# Fitting an antibody to a charged face of a response regulator receiver

A surface that mixes acids, arginines and small greasy patches poses a chemical problem: a binder must cover the nonpolar atoms while compensating the charged groups it strips of water. The target here, a response regulator receiver protein from Virgisporangium (possibly just one domain of it), presented such a surface to an antibody Fv.

Target sequence: MSRIVTMDGSPELAAELADVLPRQWRMSTDDPRWVDAIVLVRPDRMRVKRTRAEYPDTPILALVDHDAPVAEVVGVLEAGADACVRDGRPDLVGDHLRAYSGNTPRRFSAA

Starting design: VH: QVQLQQSGAELVKPGASVKLSCKASGYGSTKGDINWVRQRPEQGLEWIGWIVIRNGVAQYNEKFKGKATLTTDTSSSTAYMQLSRLTSEDSAVYFCARYRLISVLGYWGQGTLVTVSA VL: DIVMTQSPATLSVTPGDRVSLSCRASQSIYSYLHWYQQKSHESPRLLIKYAKTLASGIPSRFSGSGSGSDFTLSINSVEPEDVGVYYCQNSLYDPPTFGAGTKLELK

In silico complex, binder last:
């Protein structure tokens, strides 16, 4: 059974993430009927807040720059992201998605 | 697959208020955002704000705080924008739009012309 | 706010011409740049998302390039139906901002 991840962000990071998706996960490239997880790349607080308001129960992972300040990380988590991952570690996104394979949302701190 | 139907043109006097509507229909129409965009003659497009129909959570461009107020009616899948204390500077076409992906405005209403004249 | 500067303001062309429309952001927005087409008396229509990716249903004569702060929309053989105004939009920084548009018209 495939799980659908949708991504907002850089085409370069989307290609990197697609290369490391867990076996049961597939990347959506257009308006999907359902979404099992959302990856936001370099989101500001408004984008995270809007996404959480639209998807109250869906896991949201925020990808931030490797050197993002702690205040930025705290900000996206406060806005509603479940986890914050620095973009130098796309393998950690795969790890988070594997954790969601049990149909139970998880909360992760920044990596 | 999402369609946005906006209310008809408005002709109003300075100082008045007007309330515009945007009804969403089609798959996912009650769970989506509605963005509002102003197009004044010769001045391009300006983002006003967004609102989520399901729960009424909204955010505004600072430029439009105090001018625009966004509300929703979830049961009818309709978003509203009230424009207050109208002046001739508010004469424009007002579009509603919805993200097709997280940050890409892929669904647009037909626009509502607001004309403010004495 | 990010200022999006489009040039030229108006472009007069003959069907079959190859044309390029420029968009510049006041600071880097990486690839968070979208292009819209607006025909007379219509709403905007998404053409290109994330600088380079054609939206669904858009003819292959349209293409986008660039990243950072300089972006180009190209039409490799203009058709009469391409008349309209083309807008670029920043989607990285709050608030989202649009350029003033480039009007494409036929001679």

All structures and binding effects described here were computed, and would need experiments to confirm them. Each variant was compared with the parent, the best design up to that point. Numbering runs sequentially along each chain. Antibody residues carry the label VH or VL, and unlabelled residues belong to the target.

## VH I102L

VH I102, in CDR-H3, nestled against D8, L40 and R47, and its backbone hydrogen-bonded to R50. Predicted binding for the leucine variant was far weaker than for the parent. Of those partners, only D8 remained. Leucine branches one carbon farther out than isoleucine, so this spot probably demanded a particular shape as well as greasiness.

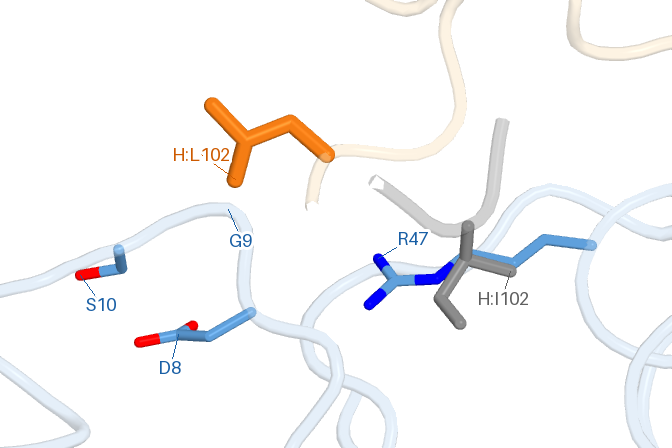
VH I102L near target D8 and R47, the old binder laid onto the new pose, with the old side chain gray, the new one orange and target residues blue. In every panel, a dashed line is a polar contact in that particular model; only those that persist from model to model count as bonds in the text.

## VL S31P

VL S31, in CDR-L1, had no lasting target contact. With proline introduced, modelled binding held steady. The ring only grazed G9 and R42, suggesting a peripheral position that could accept a stiffer backbone.

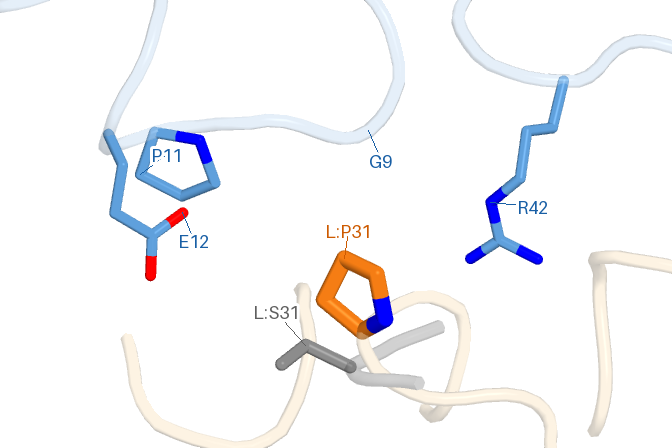
VL S31P with target G9 and R42.

## VH R100H

VH R100, in CDR-H3, formed a salt bridge with D30 and leaned on D31. Swapped into the parent, histidine impaired predicted binding. It made no stable contact, and the pose shifted. Shorter and mostly neutral, histidine presumably could not replace arginine's reach and charge at this acidic loop.

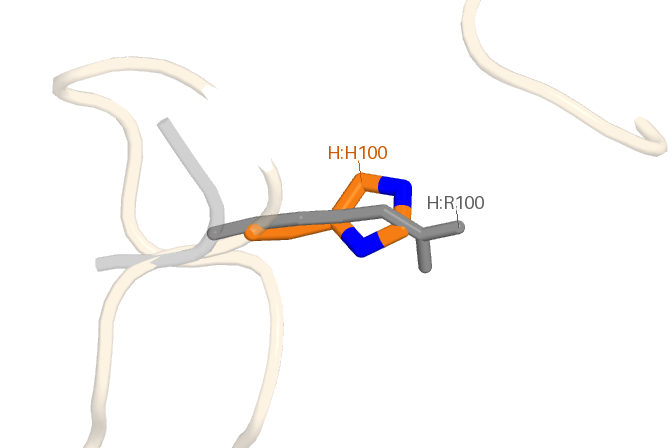
VH R100H, the old binder laid onto the new pose, with no target residue close enough to draw.

## VH N55I

VH N55, in CDR-H2, hydrogen-bonded to the backbone of A53. Computed affinity for the isoleucine variant was about level with the parent's. Isoleucine rested against A53 while VH V57 lost touch with it, apparently an even exchange of contacts.

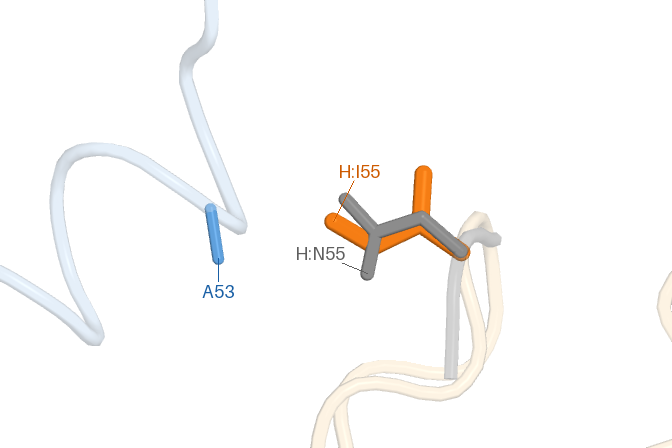
VH N55I with target A53.

## VH S103Y

VH S103, in CDR-H3, hydrogen-bonded to D8. Introducing tyrosine gave far looser predicted binding. No reliable pose emerged, so contacts could not explain the result, though a large ring may simply not have fitted where serine sat.

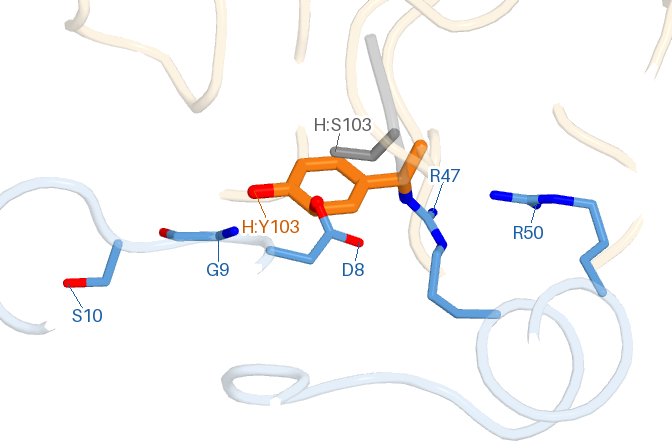
VH S103Y with target D8, R47 and R50.

## VH R54I

VH R54, in CDR-H2, lay against P56. The swap to isoleucine left expected binding essentially unaltered. The new residue had no persistent contact, which suggested that touching P56 contributed little.

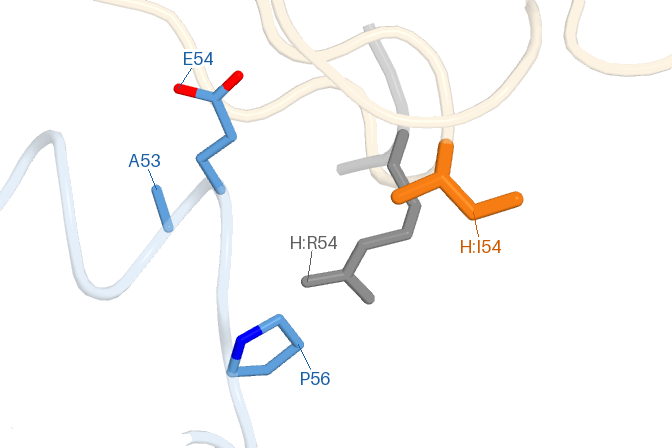
VH R54I with target A53, E54 and P56.

## VH Y99N

VH Y99, in CDR-H3, pressed against R50. The asparagine variant was predicted to bind more weakly than the parent. It scarcely reached R50, and the backbone bond from VH I102 to that arginine disappeared. A broad aromatic ring likely held R50 in a way that a new salt bridge from VH D33 could not make up for.

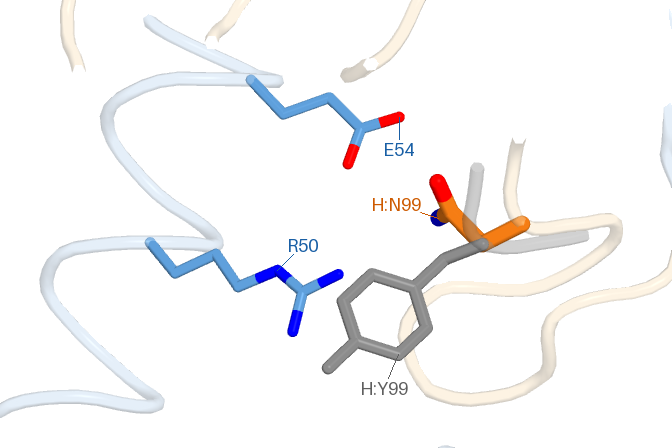
VH Y99N with target R50 and E54.

## VH K31H

VH K31, in CDR-H1, only brushed E54. With histidine there, modelled binding loosened. The ring met P32 and E54, and other polar contacts formed, but VH Y27 lost its bond to the R33 backbone. That loss, or the removal of positive charge near E54, may have outweighed the gains.

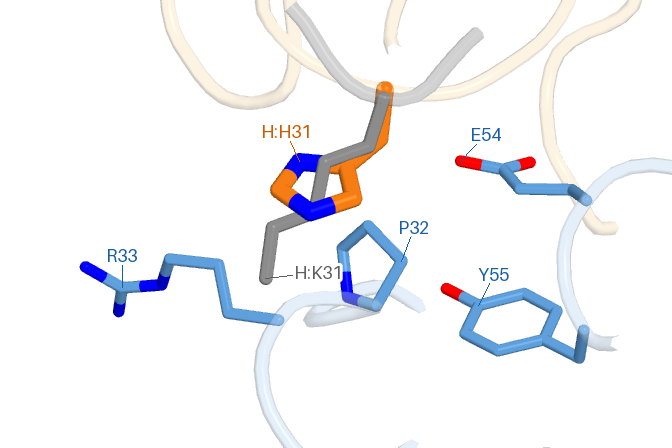
VH K31H with target P32, R33 and E54, the old binder laid onto the new pose.

## VL Y93Q

VL Y93, in CDR-L3, made only glancing contact with D44. Swapping in glutamine boosted predicted binding, and this variant became the parent. Glutamine merely skimmed D44 and R47, so the contacts did not explain the gain. A flexible polar side chain may have suited these charged neighbours better than a ring.

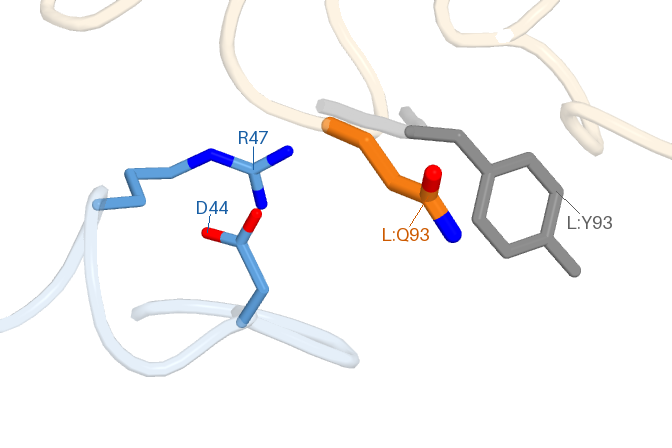
VL Y93Q with target D44 and R47.

## VH G32F

VH G32, in CDR-H1, lay just within reach of E54. Computed binding for the phenylalanine variant roughly matched the parent's. The ring found no steady partner. Elsewhere, VH R98 gained a salt bridge with D31 and VL L92 lost a backbone bond to R47, changes that perhaps cancelled.

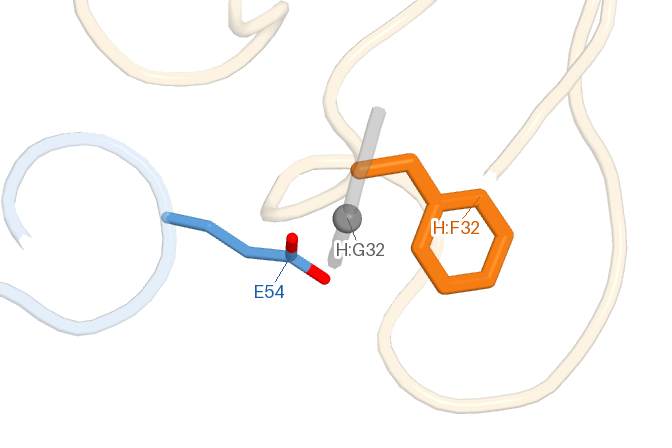
VH G32F with target E54.

## VH Y107S

VH Y107, in CDR-H3, lay against D31 and hydrogen-bonded to it. When serine was introduced, predicted binding stayed about the same. Serine did not engage the target, so the tyrosine's contacts were apparently dispensable.

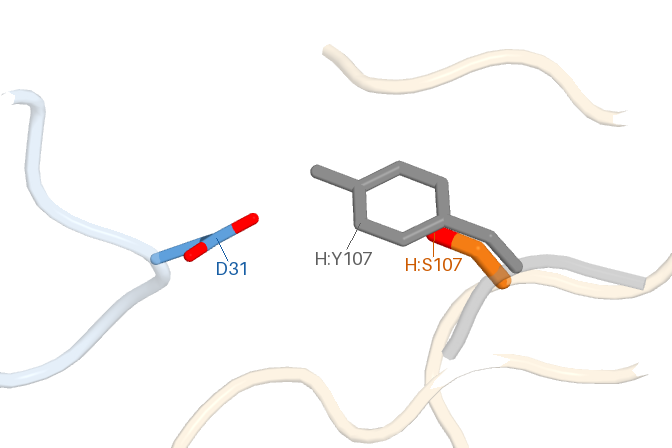
VH Y107S with target D31.

## VH D33S

VH D33, in CDR-H1, sat against E54, acid beside acid. The swap to serine strengthened modelled binding and was carried forward. Serine hydrogen-bonded to E54, and a backbone bond also linked the pair, while VL Y32 gained a bond to R47. The likely benefit was replacing charge repulsion with a small, neutral hydrogen-bond donor.

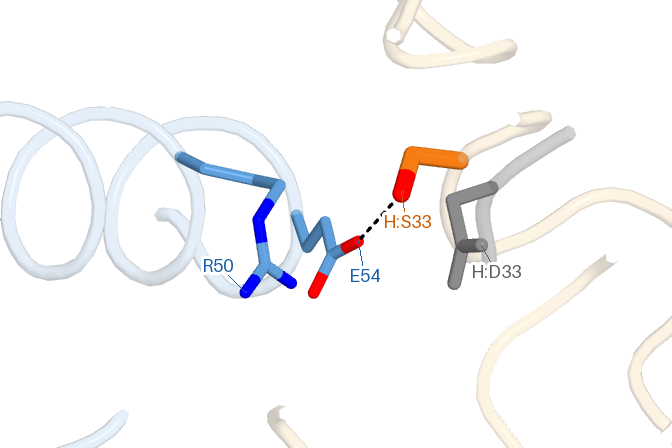
VH D33S with target R50 and E54.

## VH L101Y

VH L101, in CDR-H3, rested on D30. Expected affinity for the tyrosine variant was similar to the parent's. Tyrosine kept that contact, while VH I102 gained T6 and lost R47. The larger side chain seemed to offer the acidic loop nothing extra.

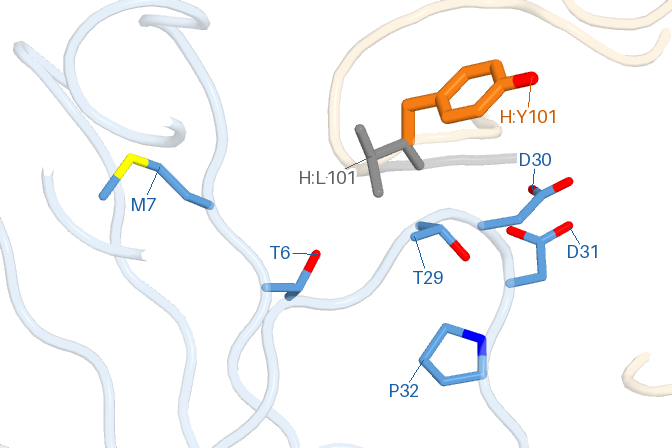
VH L101Y with target T29, D30 and D31.

## VH G32F beside VH S33

In the current parent, VH G32 still only grazed E54. With phenylalanine introduced here, computed binding again held steady. This time the ring lay against E54 and Y55, but VH V52 lost E54 and VL Y32 lost R47. The added contacts may have come at the expense of existing ones.

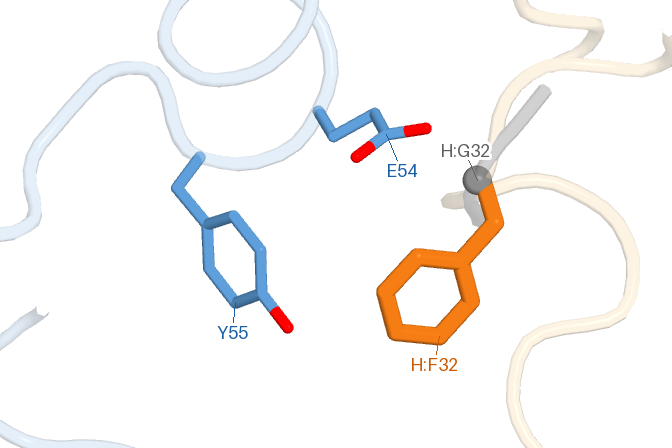
VH G32F with target E54 and Y55.

## VH L101G

VH L101 remained in contact with D30. Swapping it for glycine improved predicted binding, making this variant the parent. The glycine backbone hydrogen-bonded to D31, and VH I102 added T6 while keeping R47. Since leucine and tyrosine had fared alike, the gain plausibly came from dropping the side chain altogether, freeing the backbone to approach the acidic loop.

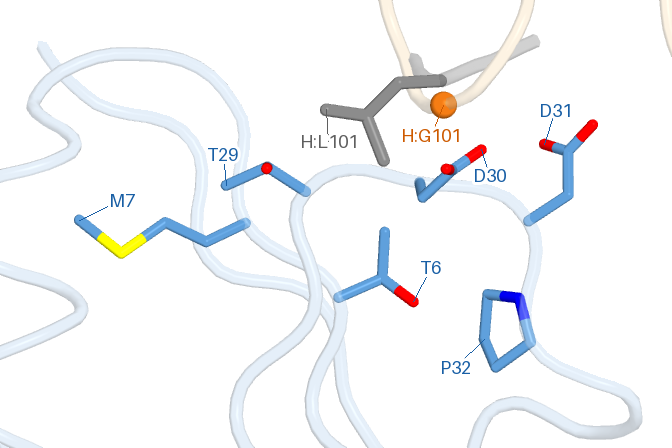
VH L101G with target T29, D30 and D31.

## VL S91L

VL S91, in CDR-L3, hydrogen-bonded to R47 through its backbone. Modelled binding for the leucine variant fell below the parent's. That bond survived, but despite some new contacts, VH I102 lost R47, VL Y50 lost its bond to D8, and VL K49 lost its bond to the T29 backbone. The extra bulk probably unsettled the surrounding interface.

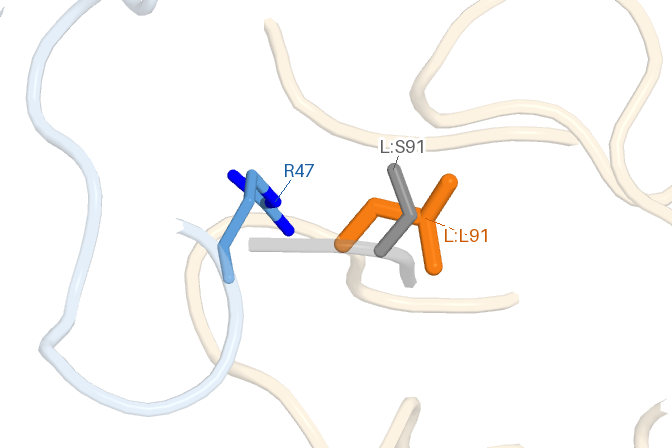
VL S91L with target R47.

## VL Y30L

VL Y30, in CDR-L1, leaned against R42. Introducing leucine brought little change in predicted binding. Leucine covered R42 too, suggesting that this contact needed nonpolar surface but not an aromatic ring.

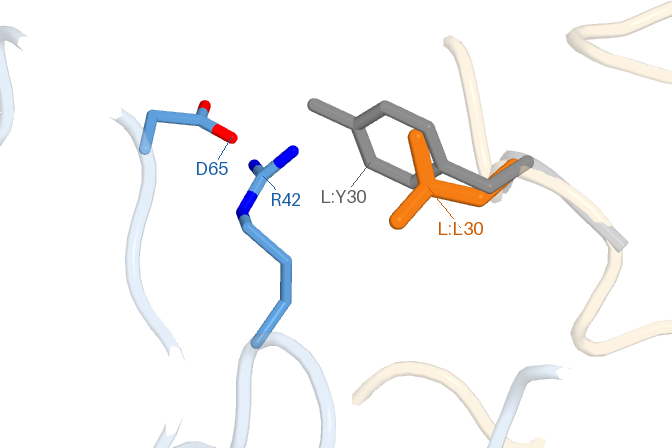
VL Y30L with target R42 and D65.

## VH R54M

In this parent, VH R54 touched P56 and also hydrogen-bonded to the A53 backbone. The methionine swap did not appreciably alter computed binding. It kept the P56 contact and gave up the bond. As with isoleucine earlier, the arginine's charge appeared unnecessary.

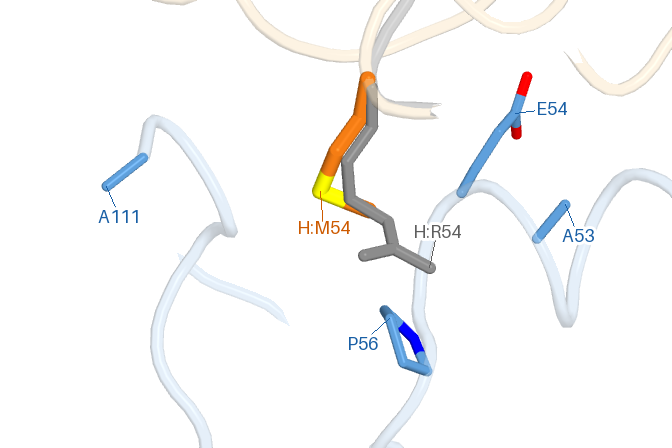
VH R54M with target A53, E54 and P56.

## The resulting design

The best design combined VL Y93Q, VH D33S and VH L101G. It had a confidently modelled interface and was predicted to bind far better than the starting antibody.

Final design: VH: QVQLQQSGAELVKPGASVKLSCKASGYGSTKGSINWVRQRPEQGLEWIGWIVIRNGVAQYNEKFKGKATLTTDTSSSTAYMQLSRLTSEDSAVYFCARYRGISVLGYWGQGTLVTVSA VL: DIVMTQSPATLSVTPGDRVSLSCRASQSIYSYLHWYQQKSHESPRLLIKYAKTLASGIPSRFSGSGSGSDFTLSINSVEPEDVGVYYCQNSLQDPPTFGAGTKLELK

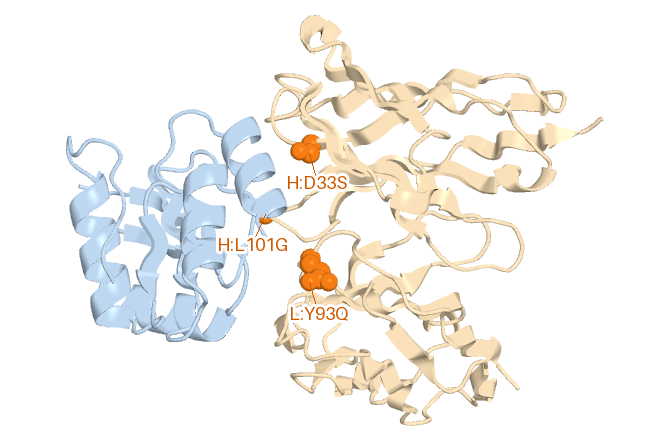
The whole final complex, target pale blue and binder pale orange, with side chains that differ from the start as orange spheres.

## What this target wants

The predictions placed the heart of the interface in CDR-H3. They favored an aromatic at VH 99 against R50, arginine at VH 100 for D30, glycine at VH 101 for a backbone bond to D31, isoleucine at VH 102 among T6, D8, L40 and R47, and a small hydroxyl at VH 103 for D8. Around that core, they favored serine at VH 33 beside E54, a small residue at VL 91, and glutamine over tyrosine at VL 93. VH W50, VL Y32 and VL Y50 also lined the interface but were never varied.

The models argued against an acid facing E54, bulk at VH 103 or VL 91, histidine at VH 31 or VH 100, and even the modest change to leucine at VH 102. VH 32, 54, 55 and 107 and VL 30 and 31 tolerated the swaps tried without benefit. Overall, the predicted gains came from smaller residues in a charged setting, while added bulk never helped.